Acyl carrier protein minibinder: edits along the binding helices

The target was an acyl carrier protein from Bacillota, a member of the small, acidic protein family that carries growing fatty acid chains on a flexible arm attached to a conserved serine. The binder was a 94-residue minibinder. Every structure and every binding effect described here was computed; nothing was measured in the lab.

Target sequence: MNFEEKIISIIKNNTEGKNKDVTISTDIRKDLGIDSFDSLMVITALEDEFSIYIPDTDFEGINTVSDIIRLLLEKYPDLGEKSYD
Starting design: SSLFEEIVELREELKEKLAKRAGNWTEEDKLIARMLKKAEEKFAEEKAEMAANKAREEEFSEEEREAIKEANRQFLKLLIRVLKRILARLEANQ

The site on the target combined a greasy patch (Phe37, Leu40, Met41, with Thr44 and Ala45 beside it) with acidic residues around it (Asp35, Glu47, Asp48, Asp56). The starting binder met it with two helices. From helix 2, Met35, Ala39 and Lys42 touched target Phe37, and Lys38 paired with target Asp35. From helix 3, Leu78, Val82 and Ile86 covered the greasy patch, while Arg81 and Arg85 faced the acids. Each mutant below was built on the best design so far and compared with it.

The first mutant carried one replacement, Glu12 to Asn, on binder helix 1, where Glu12 had no steady contact with the target. With Asn12 in place, predicted binding was about the same, and the best design so far stayed as it was. Asn12 made no steady contact either, which fits a position away from the interface.

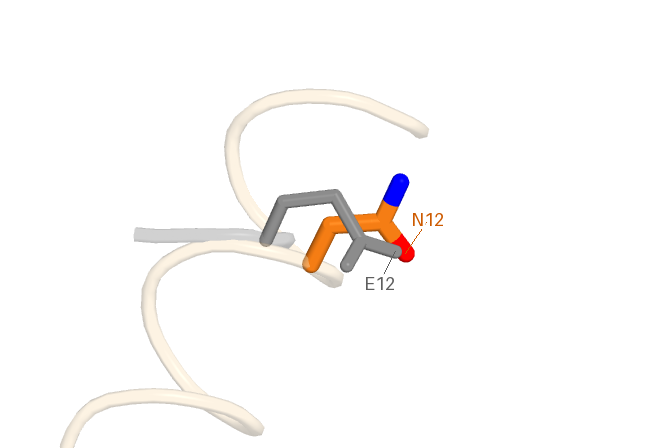
Glu12 to Asn, with the old side chain gray and the new one orange; no target residue, blue in these close-ups, is near enough to be drawn. Each close-up shows one of several predicted models, with close polar atoms joined by dashes; the description keeps to bonds found in a majority of the models.

The second mutant combined Leu31 to Val, Leu78 to Ser and Arg81 to Glu. Binder Leu31 only grazed target Ser36, Leu78 sat against Met41, Thr44 and Ala45, and Arg81 formed salt bridges with Glu47 and Asp48. Scoring the trio suggested far poorer binding to the target, and it was dropped. The binder could no longer be placed reliably, so no new contacts can be read. Glu81 would put a negative charge near target acids, a likely contributor, though the three were not separated.

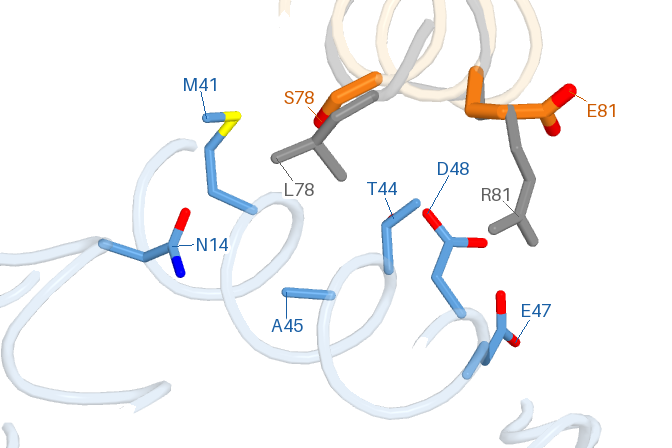
Leu78 to Ser and Arg81 to Glu, laid onto the earlier design's pose, with target Asn14, Met41, Thr44, Ala45, Glu47 and Asp48.

The third mutant paired Leu78 to Thr with Arg81 to Gln, at the same two helix 3 positions. Recognition of the target was predicted to be poorer than in the best design so far, which was kept. Thr78 still touched Met41 and Thr44 but lost Ala45; Gln81 kept only Thr44. Binder Leu79 picked up Phe37. The likely cost was the loss of both salt bridges, since Gln is uncharged, but the smaller, more polar Thr78 may share the blame.

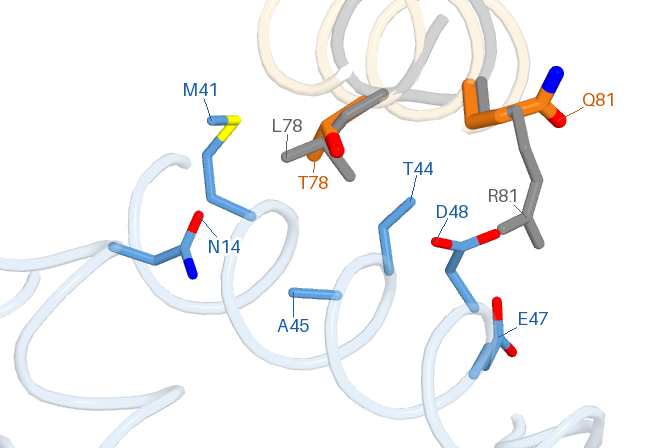
Leu78 to Thr and Arg81 to Gln, with target Asn14, Met41, Thr44, Ala45, Glu47 and Asp48.

The fourth mutant combined Leu31 to Ile, Leu78 to Ile and Arg85 to Glu. Arg85, on helix 3, made salt bridges with target Glu47 and Asp56 and a hydrogen bond to the backbone of Ile54. Think of this trio as a severe downgrade to predicted binding; none of it was kept. No dependable placement came out of the model. Reversing the charge at position 85, opposite two acids, is a plausible cause, but this mutant alone could not prove it.

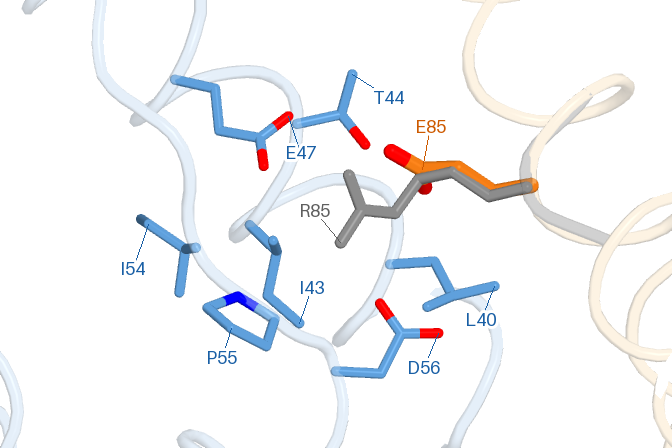
Arg85 to Glu, laid onto the earlier design's pose, with target Leu40, Ile43, Thr44, Glu47, Ile54, Pro55 and Asp56.

The fifth mutant paired Glu28 to Thr, on helix 2 and without steady target contact, with Leu78 to Ile. For this variant, the predicted strength of binding grew, and Thr28 and Ile78 were both carried forward. Ile78 touched the same Met41, Thr44 and Ala45, Thr28 touched nothing steadily, and binder Ile86 lost Phe37. The contacts do not explain the gain, nor which replacement brought it.

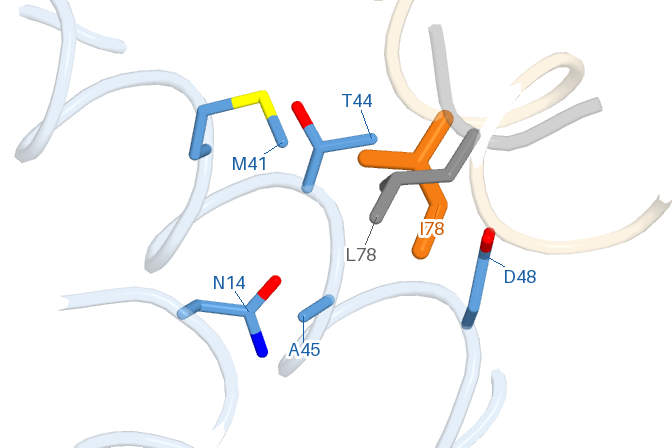
Leu78 to Ile, with target Asn14, Met41, Thr44, Ala45 and Asp48.

The sixth mutant paired Lys42 to Ala with Arg85 to Gly. In the best design so far, Lys42 touched target Phe37 and formed a salt bridge with Glu16, while Arg85 held Glu47, Asp56 and the Ile54 backbone. With both applied, binding to the target was presumably much reduced, and neither was kept. The interface could not be modelled with confidence. Both replacements removed a positive charge facing target acids, which probably hurt.

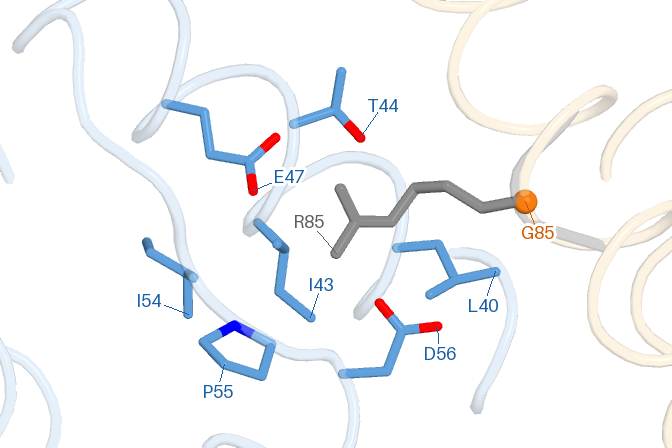
Arg85 to Gly, laid onto the earlier design's pose, with target Leu40, Ile43, Thr44, Glu47, Ile54, Pro55 and Asp56.

The seventh mutant combined Ala39 to Gly, Phe75 to Leu and Arg81 to Ile. Ala39 touched target Phe37, Phe75 touched Met41, and Arg81 touched Thr44 and bridged to Glu47 and Asp48. Scoring the set suggested far poorer binding, and it was set aside. Gly39 kept only a trace of Phe37, Leu75 left Met41 for a faint touch on Asn13, and Ile81 kept Thr44 alone. New contacts elsewhere, including a salt bridge from binder Glu49 to target Lys18, did not make up for this. Ile cannot form the lost salt bridges, a likely part of the cost.

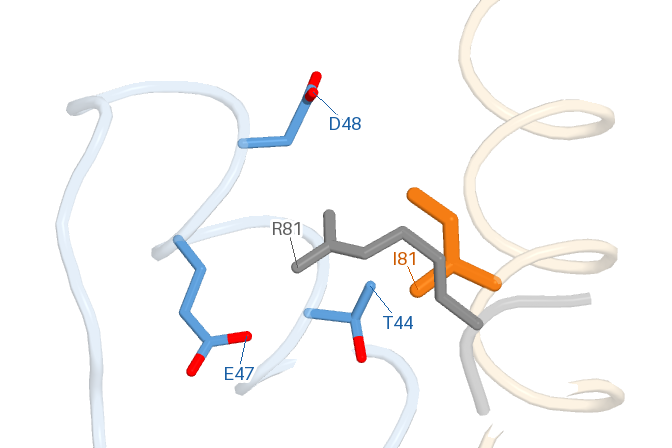
Arg81 to Ile, with target Thr44, Glu47 and Asp48.

The eighth mutant combined Lys42 to Val, Phe75 to Glu and Val82 to Ala. Val82, on helix 3, touched Phe37, Leu40, Met41 and Thr44 of the target. Recognition was predicted to be poorer than in the best design so far, which stood. Val42 kept Phe37 but not the Glu16 salt bridge, Glu75 had no steady contact, and Ala82 reached only Phe37. Ala is probably too small to cover the patch as Val did, though the three losses cannot be separated.

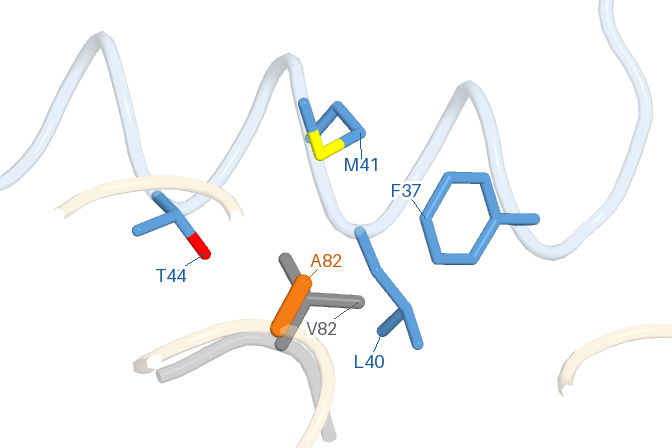
Val82 to Ala, with target Phe37, Leu40, Met41 and Thr44.

The ninth mutant carried a single replacement, Ile78 to Arg, at the spot touching target Met41, Thr44 and Ala45. Think of it as a drastic downgrade to predicted binding; Ile78 stayed. The model found no trustworthy placement. With nothing else changed, the loss belongs to this replacement, probably because a long, charged side chain suits a greasy contact poorly.

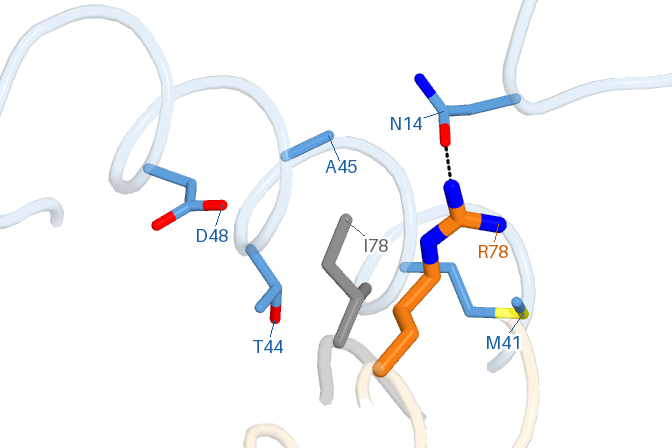
Ile78 to Arg, with target Asn14, Met41, Thr44, Ala45 and Asp48.

The tenth mutant paired Leu31 to Ala with Ala39 to Val, both on helix 2. Leu31 grazed Ser36 and Ala39 touched Phe37. For this variant, the predicted strength of binding shrank greatly, and the pair was dropped. Again the contacts could not be read. The bulkier Val39 may have been crowded against the target, but the trimmed Leu31 could equally have contributed.

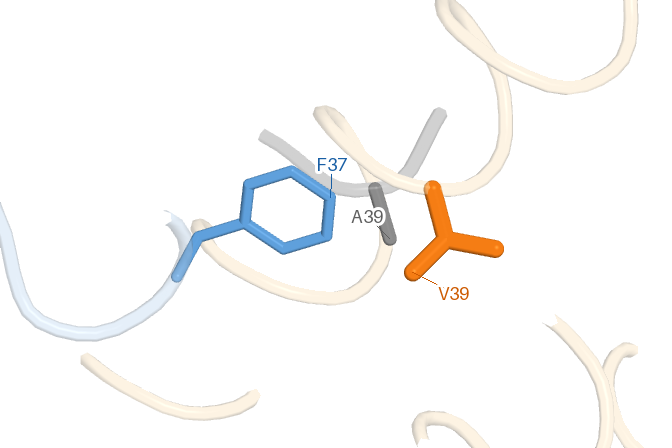
Ala39 to Val, with target Phe37.

The eleventh mutant carried only Arg81 to Lys; Arg81 touched Thr44 and bridged to Glu47 and Asp48. With Lys81 applied, binding to the target was presumably enhanced, and it was carried forward. Lys81 kept Thr44 and the Asp48 salt bridge but let go of Glu47, while binder Ile78 gained Asp48. The positive charge was preserved, but the contacts do not show why Lys did better than Arg.

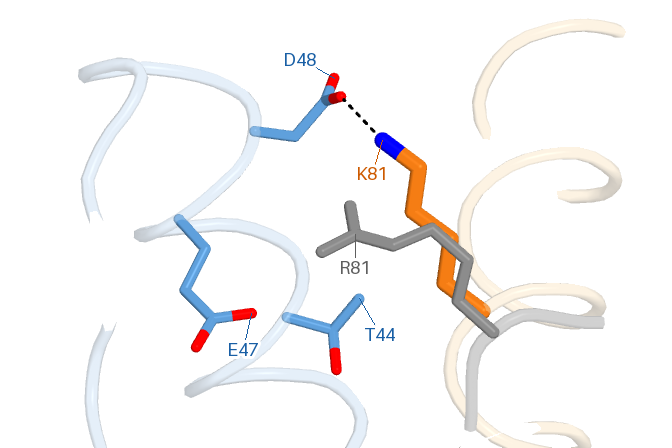
Arg81 to Lys, with target Thr44, Glu47 and Asp48.

The twelfth mutant combined Lys42 to Arg, Glu45 to Val and Lys77 to Arg. Lys42 touched Phe37 and bridged to Glu16; the other two had no steady target contact. Scoring the trio suggested better binding, and all three were carried forward. Arg42 kept Phe37 and exchanged the salt bridge for a hydrogen bond to the backbone of Asn14. Val45 and Arg77 still touched nothing steadily, and binder Lys38 lost a salt bridge with target Asp38. Which replacement helped remains unknown.

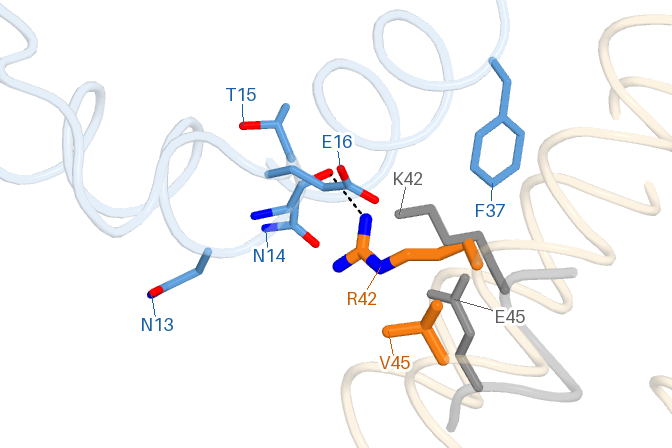
Lys42 to Arg and Glu45 to Val, with target Asn13, Asn14, Thr15, Glu16 and Phe37.

The thirteenth mutant paired Met35 to Leu with Val82 to Leu. Met35 touched Ser36, Phe37 and Leu40; Val82 touched Phe37, Leu40, Met41 and Thr44. Recognition was predicted to be far poorer than in the best design so far, which was retained. Leu35 lost Leu40, Leu82 lost Thr44, and Arg42 lost its hydrogen bond to Asn14, while Arg77 gained a salt bridge with Asp48. Size and shape may matter at both positions, but these modest contact changes do not account for so large a drop.

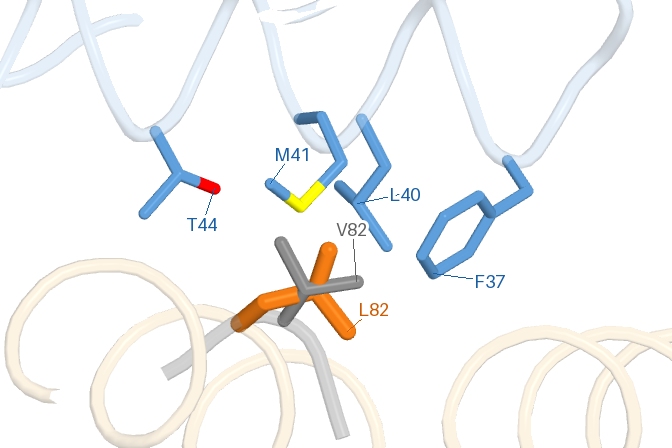
Val82 to Leu, with target Phe37, Leu40, Met41 and Thr44.

The fourteenth mutant paired Leu31 to Ile with Lys81 to His. Leu31 grazed Ser36, and Lys81 touched Thr44 and bridged to Asp48. Think of the pair as a downgrade to predicted binding; neither was kept. Ile31 grazed Ser36 as before, but His81 kept only Thr44. Arg77 took up a salt bridge with Asp48, while Arg42 lost Asn14. His is usually less positively charged than Lys, which may explain the missing bridge.

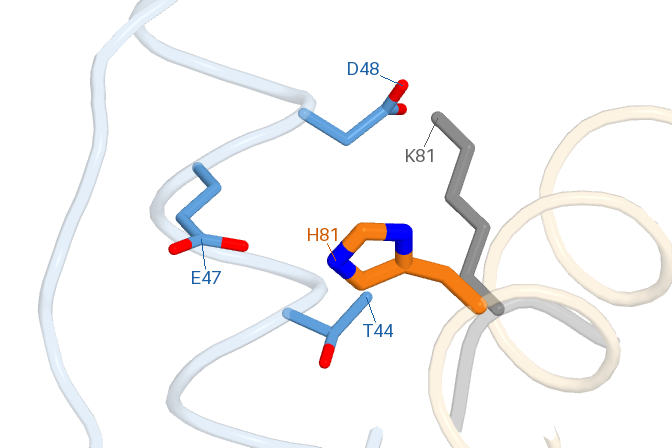
Lys81 to His, with target Thr44, Glu47 and Asp48.

The fifteenth mutant combined Ala39 to Ser, Arg42 to Leu and Arg77 to Leu. Ala39 touched Phe37, Arg42 touched Phe37 and bonded to the Asn14 backbone, and Arg77 had no steady contact. For this variant, the predicted strength of binding shrank greatly, and the set was rejected. Ser39 kept Phe37, Leu42 touched Phe37 and Met41, and Leu77 touched nothing steadily. Leu42 cannot make the polar bond to Asn14, one probable cost among three changes.

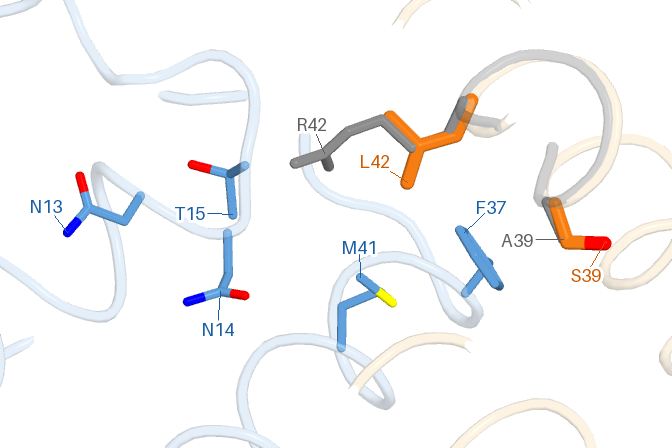
Arg42 to Leu and Ala39 to Ser, with target Asn13, Asn14, Thr15, Phe37 and Met41.

The sixteenth mutant combined Lys38 to Phe, Ile78 to Tyr and Lys81 to Asn. Lys38 touched Phe37 and bridged to Asp35, Ile78 touched Met41, Thr44, Ala45 and Asp48, and Lys81 touched Thr44 and bridged to Asp48. With all three applied, binding to the target was presumably much reduced, and the best design so far was unchanged. No reliable placement was obtained. Two positive charges facing target acids were lost, a likely factor, alongside the bulkier Tyr78.

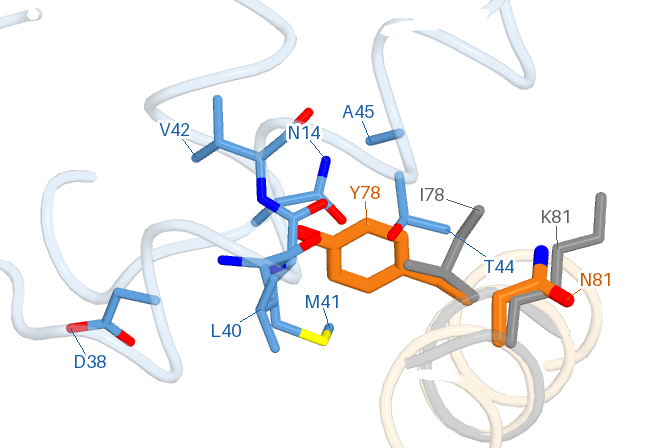
Ile78 to Tyr and Lys81 to Asn, laid onto the earlier design's pose, with target Asn14, Asp38, Leu40, Met41, Val42, Thr44 and Ala45.

The overall best was therefore the twelfth mutant, carrying Thr28, Arg42, Val45, Arg77, Ile78 and Lys81. Its binding was predicted to be far better than the starting design's, with a confidently modelled interface.

Final design: SSLFEEIVELREELKEKLAKRAGNWTETDKLIARMLKKAEERFAVEKAEMAANKAREEEFSEEEREAIKEANRQFLRILIKVLKRILARLEANQ

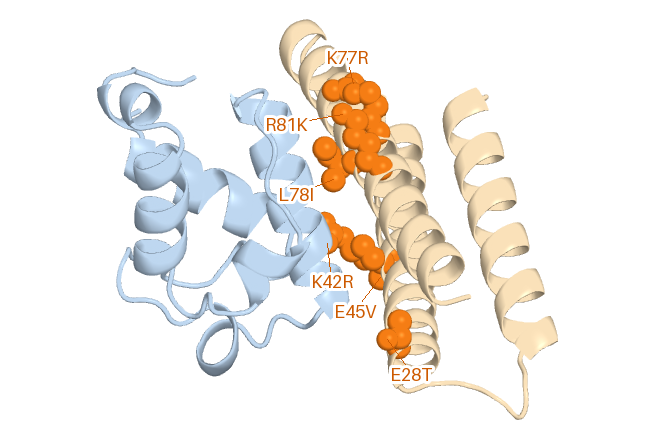
The whole final complex, with the target pale blue, the binder pale orange and the side chains that differ from the start shown as orange spheres.

What this target wants from a binder, as far as the predictions go, is a greasy core framed by positive charge. At position 78 they favored Ile or Leu against Met41, Thr44 and Ala45. Arg there failed on its own, and Ser, Thr and Tyr appeared only in losing combinations. Position 82 was best left as Val, and position 35 as Met, though their alternatives were never tested alone. Ala39 beside Phe37 looked sensitive, since Gly, Val and Ser all came in losing sets, and Phe75 against Met41 was likewise lost only in company.

Around that core, the predictions favored a basic residue at 81 facing Asp48. Lys beat Arg in a clean comparison, while Glu, Gln, Ile, His and Asn all sat in losing mutants. Arg85, facing Glu47 and Asp56, and Lys38, facing Asp35, looked worth keeping, with the same caution about combined edits. At 42, a long basic side chain that also touches Phe37 was favored over Ala, Val or Leu. The main things to avoid were charge in the greasy patch and acidic or neutral side chains opposite the target's acids.